Biochemist: What surface does this minibinder cover on its target, a DUF177 domain-containing protein from Helicobacter?

Target: MRIEFRKITEKPKQIHLIYDNKQSEIMLENEYIELQGEIMRQDSKLVIFRGSIKGNLELICSLSGNEFDAKIDESLVLYFSDGIWESQSQSKAINSLDVIEFFDGFIDFDFVLTSELESIRLDYNIKE

Starting binder: LREEIEEIIEKKIEEIIEFIENYFKKIKKLSEKERKEYRRKFLRKLVKILMHFERMVKQLLKILEEAEAQ

Here is the predicted structure of the unmutated complex.
Amino acid sequence: MRIEFRKITEKPKQIHLIYDNKQSEIMLENEYIELQGEIMRQDSKLVIFRGSIKGNLELICSLSGNEFDAKIDESLVLYFSDGIWESQSQSKAINSLDVIEFFDGFIDFDFVLTSELESIRLDYNIKE
Amino acid sequence: LREEIEEIIEKKIEEIIEFIENYFKKIKKLSEKERKEYRRKFLRKLVKILMHFERMVKQLLKILEEAEAQ
């Protein structure tokens, strides 16, 4: 699942991506995450995604160590750069560590969703 | 090319170190209640930062290897 930076304009474009066991070897058959929102260009290098991440994951409870099924529903803002992002850009409100840089002209959503998945799995998760 | 790639990687490392240093400075000023939540948010963000960094380095090293193979 890859999107070319050149094809992203300042007009918002709808994004709906599903990442599950068919796309990922690290996901169980009953697991999925869904990325839904809008993507638009901010300047010559910077692209913003605004939306949500939803899904169903099997997580480990940090208190008991037992597995449990968790529904995920979080708002999400992502920043992508076509090449190196420099902190001196006109978007000074954006922390440079929040920007994901790509060097081959594409946004790699397989990687983006994998990184979100791993951050959720490594979080401090509690079965209610 | 090599020097440019090294500079890019080195600058990102400096940014990551600063992020970690700011965590240690701020957590000393927090109450015990506040520390648990602050640590959780920090670790979740750090995981993503490190994954992004690993990917960036792999991509830059691939570019360098292709350039040097000629």

Structural biologist: Its two helices cover hydrophobic target residues, including Ile84, Leu97, Ile100, Phe103 and Phe111, and acidic ones, including Glu74, Glu101, Asp108, Glu116 and Asp123. All structures and outcomes here are computed, with no experimental check. Each design is compared with the template, the best so far, which is initially the starting binder.

Biochemist: What does Lys12Arg do in the binder's first helix?

Structural biologist: Predicted binding is essentially unchanged. Arginine keeps the positive charge and forms the same salt bridge with target Glu101 as lysine. The template stays.

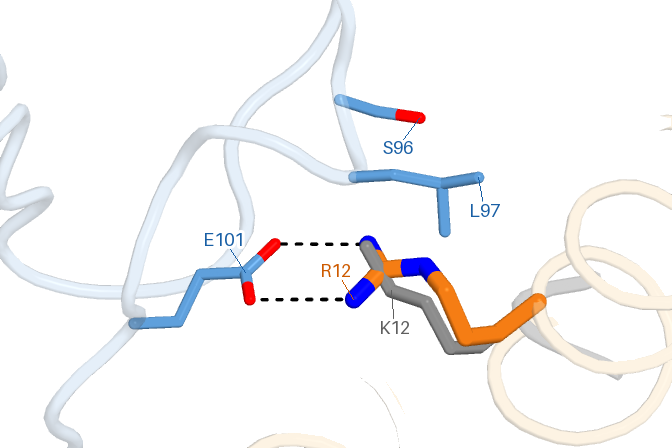
Lys12Arg near target Ser96, Leu97 and Glu101, with the old side chain gray, the new one orange and target residues blue. Each close-up shows one of several predicted models, with close polar atoms joined by dashes; a bond that most other predictions lack is treated as absent in the text.

Biochemist: And Arg40Glu+Arg44Glu in the second helix?

Structural biologist: The pair is predicted to weaken binding. Both arginines form salt bridges with target Asp123, and Arg44 also with Glu74. The glutamates hydrogen-bond to target Ser62 and Ser119 instead, but Glu44 sits near the negative Asp123. Lost bridges and repulsion probably outweigh the new bonds.

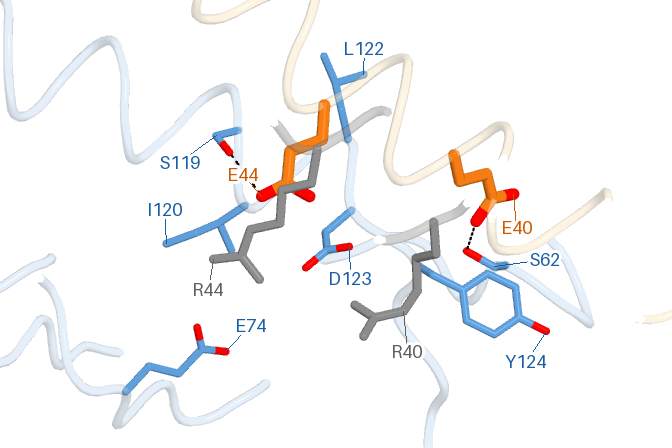
Arg40Glu+Arg44Glu with target Ser62, Glu74, Ser119, Asp123 and Tyr124.

Biochemist: What about Glu15Val+Arg44Trp?

Structural biologist: Predicted binding is much weaker. Valine still touches target Leu97 but loses glutamate's hydrogen bond to Ser96. Tryptophan rests against target Asp123 without either of arginine's salt bridges. Both helices lose polar contacts, so I cannot blame one change.

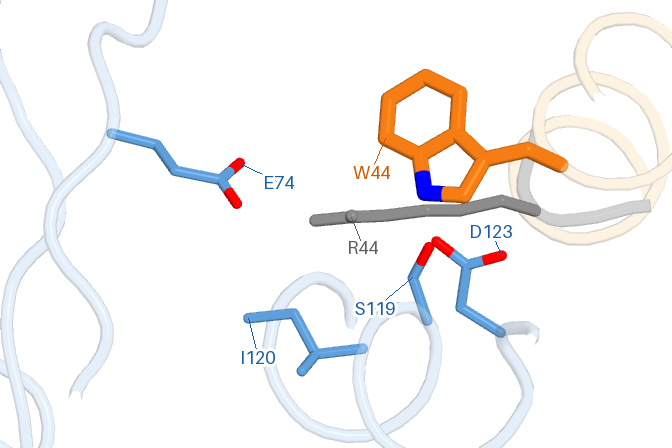
Arg44Trp with target Glu74, Ser119 and Asp123.

Biochemist: How does Lys48Leu fare?

Structural biologist: It scores below the template. Lysine pairs with target Glu116 and lies against Ser119, whereas leucine meets Ile100, Phe111 and Ser115, with the binder sitting differently. That suggests the salt bridge helps position the second helix, and the new hydrophobic contacts do not compensate.

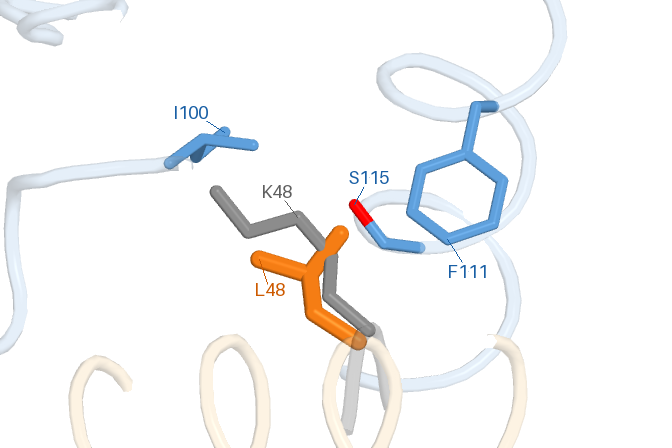
Lys48Leu with target Ile100, Phe111 and Ser115.

Biochemist: What happens with Ile8Leu+Arg55Ala?

Structural biologist: Predicted binding is about the same. Leucine keeps isoleucine's contact with target Ile84. Alanine still touches target Phe111 but gives up Phe102 and the salt bridge to Asp108, while binder Gln59 gains a hydrogen bond to the backbone of target Glu101.

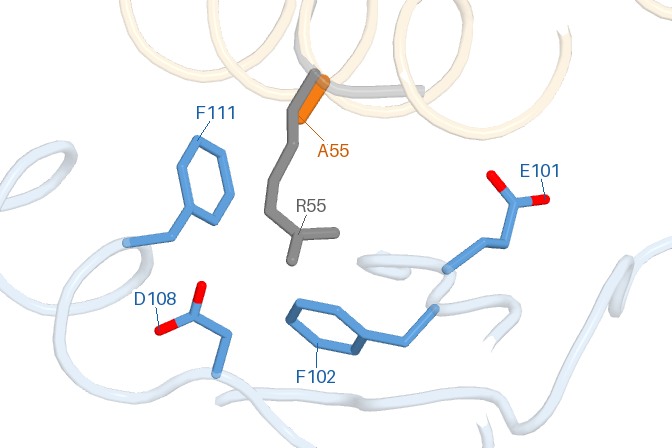
Arg55Ala with target Glu101, Phe102, Asp108 and Phe111.

Biochemist: And Ile8Leu alone?

Structural biologist: It scores level with the template. Either hydrophobic side chain rests on target Ile84. This implies that Arg55Ala is also roughly neutral, and that the bridge to target Asp108 is dispensable.

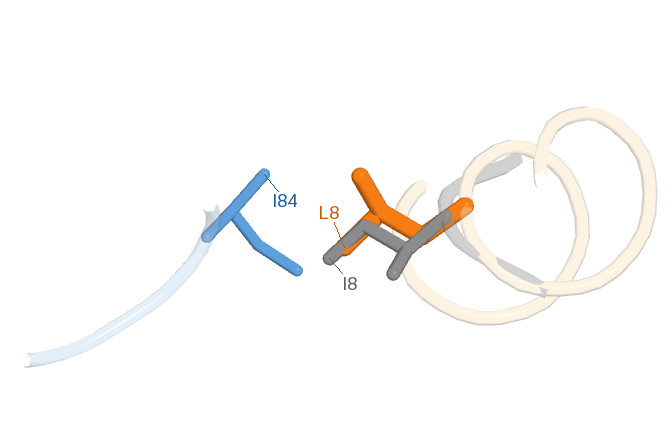
Ile8Leu with target Ile84.

Biochemist: What does Lys12Gly+Arg55Met do?

Structural biologist: It is disfavored by the calculation. Neither new residue holds a steady target contact, so the bridges to Glu101 and Asp108 disappear. The binder shifts, its Ile8 and Glu15 losing their contacts while its Arg39 reaches target Asp123. Glycine may also loosen the first helix, but the two changes are not separated.

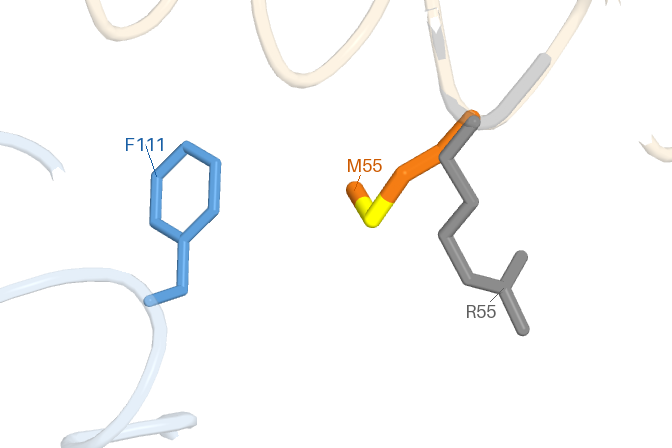
Arg55Met with target Phe111.

Biochemist: How about Lys12Ser+Arg55Lys?

Structural biologist: Predicted binding is greatly reduced. The binder cannot be placed reliably, so there are no new contacts to interpret. Lysine keeps the charge at position 55, while serine cannot form the salt bridge to target Glu101. I suspect position 12, though this pair does not isolate it.

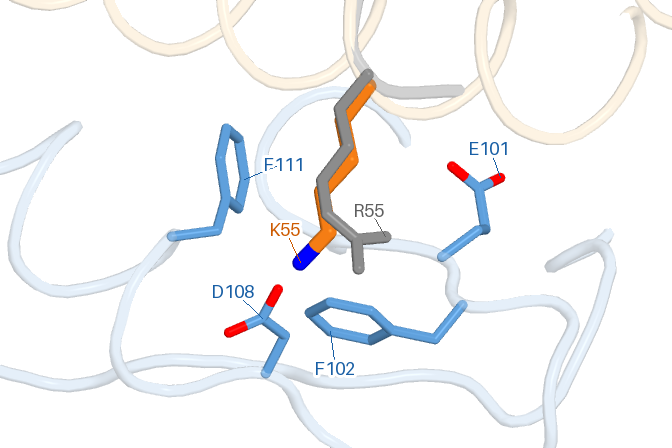
Arg55Lys with target Phe102, Asp108 and Phe111.

Biochemist: What about Lys12Asn by itself?

Structural biologist: It scores far below the template. Asparagine is shorter than lysine and uncharged, and again the binder's placement is uncertain. A single change at position 12 is enough here, which suggests that the salt bridge to target Glu101 is an anchor.

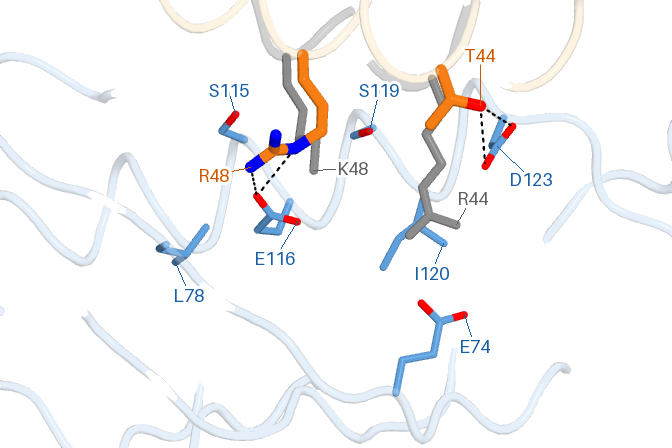
Lys12Asn with target Ser96, Leu97 and Glu101.

Biochemist: And Arg44Thr+Lys48Arg?

Structural biologist: Predicted binding is weaker. Arg48 preserves lysine's contacts with target Glu116 and Ser119, but Thr44 offers a hydrogen bond to Asp123 in place of salt bridges to Glu74 and Asp123. The lost charge at position 44 is the likelier cause, although contacts also change elsewhere.

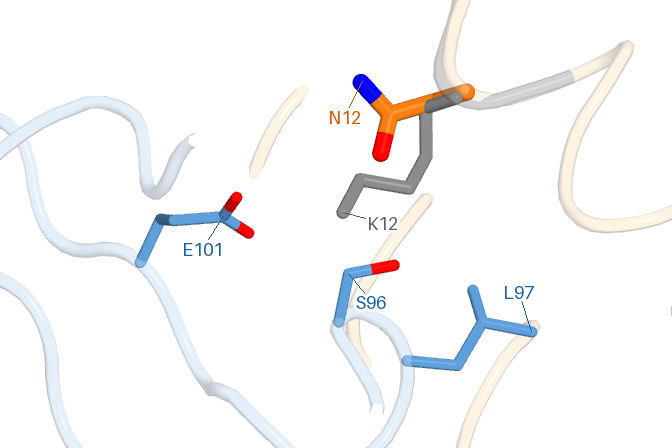
Arg44Thr+Lys48Arg with target Glu74, Glu116, Ser119 and Asp123.

Biochemist: What does Lys12Arg+His52Tyr do?

Structural biologist: It is predicted to strengthen binding, and both changes enter the template. Arg12 keeps the bridge to target Glu101. Tyrosine lies against target Ile100 and Phe111, as histidine does, and binder Met56 now reaches target Ile84. Since Lys12Arg alone is neutral, tyrosine probably supplies the gain, perhaps because its larger ring fills this hydrophobic patch better.

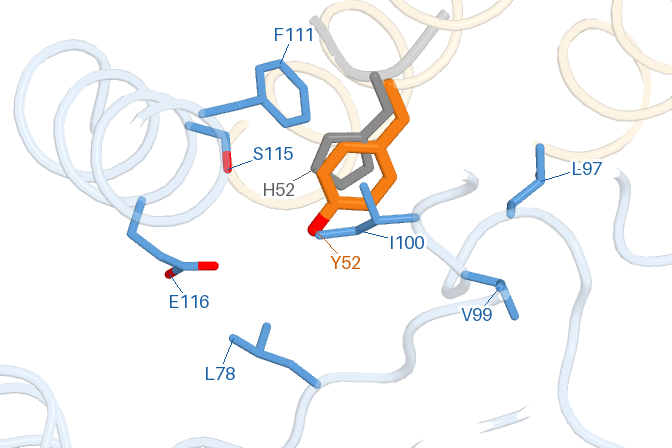
His52Tyr with target Val99, Ile100, Phe111 and Ser115.

Biochemist: How does Met56Ala fare?

Structural biologist: Predicted binding is little changed, and the template keeps methionine. Its packing against target Ile84 and Phe103 gives way to glancing contacts with Glu101 and Phe103. New hydrogen bonds from binder Arg12 and Gln59 to the target backbone may offset the loss.

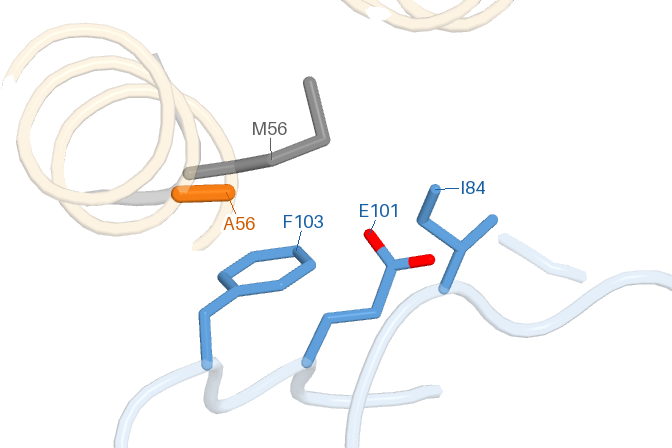
Met56Ala with target Ile84, Glu101 and Phe103.

Biochemist: What about Arg12Leu+Met51Arg?

Structural biologist: It is strongly disfavored by the calculation. Leucine cannot form the salt bridge to target Glu101, and arginine puts a charge where methionine lies against target Phe111, Thr114, Ser115 and Glu118. Either could hurt, and no dependable arrangement emerges to tell them apart.

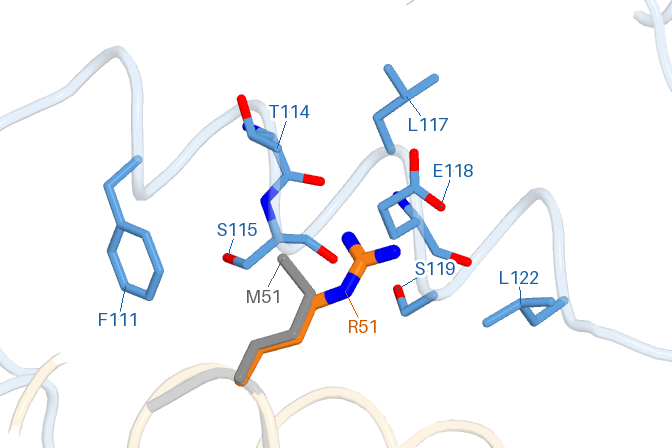
Met51Arg with target Phe111, Thr114, Ser115 and Glu118.

Biochemist: And Arg55Phe?

Structural biologist: Predicted binding is improved, and this becomes the template. Phenylalanine gives up the bridge to target Asp108, keeps Phe102 and Phe111, and adds Ile100. Binder Tyr52 also reaches target Val99, and binder Gln59 hydrogen-bonds to the backbone of target Glu101 and Phe103. An aromatic ring seems to suit this nonpolar cluster better than a charged group.

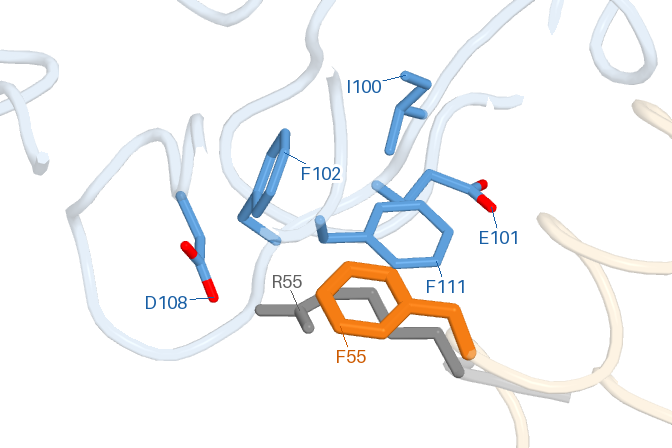
Arg55Phe with target Ile100, Phe102, Asp108 and Phe111.

Biochemist: What does Arg12Tyr do?

Structural biologist: It is predicted to weaken binding greatly. Tyrosine loses the salt bridge to target Glu101 and finds no lasting partner, and the binder adopts a different arrangement. This again points to a need for positive charge there.

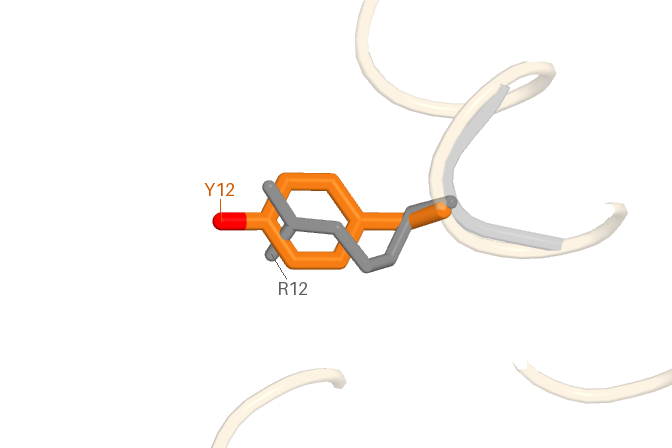
Arg12Tyr in the binder.

Biochemist: How about Val47Ser+Met56Ala?

Structural biologist: It scores about level with the template and is not kept. Serine only grazes target Ser119 and Leu122, where valine fits closely, and alanine loses most of methionine's packing against Ile84 and Phe103. Neither larger side chain appears essential.

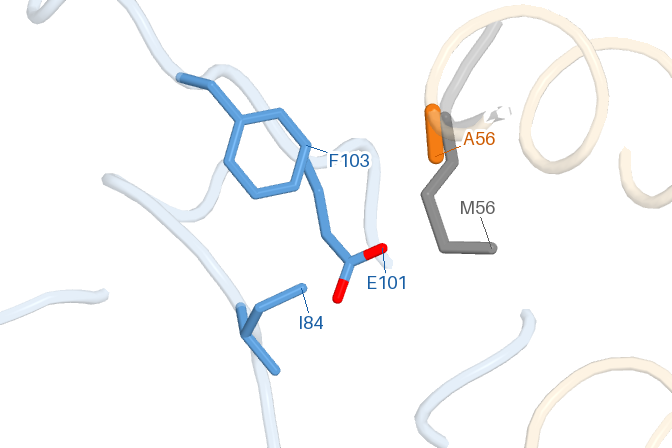
Met56Ala with target Ile84, Glu101 and Phe103.

Biochemist: What happens with Arg40Gln?

Structural biologist: Predicted binding is effectively unchanged, so the template stays. Glutamine keeps the contact with target Tyr124 but loses the bridge to Asp123. Binder Arg44 also pairs with that aspartate, which may make the charge at position 40 redundant.

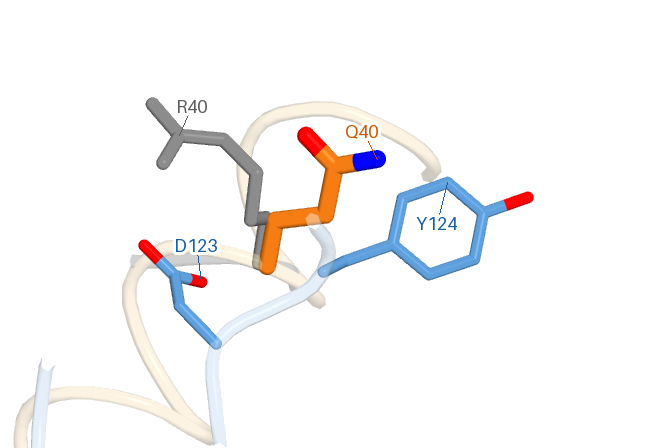
Arg40Gln with target Asp123 and Tyr124.

Biochemist: Which design is best overall?

Structural biologist: The one carrying Lys12Arg+His52Tyr+Arg55Phe. Its predicted binding is much stronger than the starting binder's, and its interface is modelled with confidence.

Final binder: LREEIEEIIEKRIEEIIEFIENYFKKIKKLSEKERKEYRRKFLRKLVKILMYFEFMVKQLLKILEEAEAQ

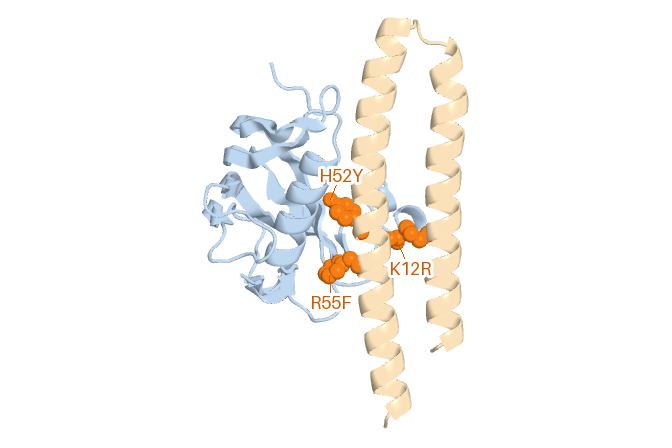
The final complex, with the target pale blue, the binder pale orange and side chains that differ from the start as orange spheres.

Biochemist: So what does this target want from a binder?

Structural biologist: The predictions favor an aromatic center flanked by positive charges. Binder Tyr52 and Phe55 cover the target's patch of Val99, Ile100, Phe102 and Phe111. Lysine or arginine is favored at binder position 12 for target Glu101, a positive side chain at 48 for Glu116, and probably arginine at 44 for Glu74 and Asp123, though 44 is never changed alone. Binder positions 8, 40, 47 and 56 tolerate some substitution. The predictions argue against uncharged residues at 12, leucine at 48, and a pair of acidic residues at 40 and 44 facing the target's Asp123.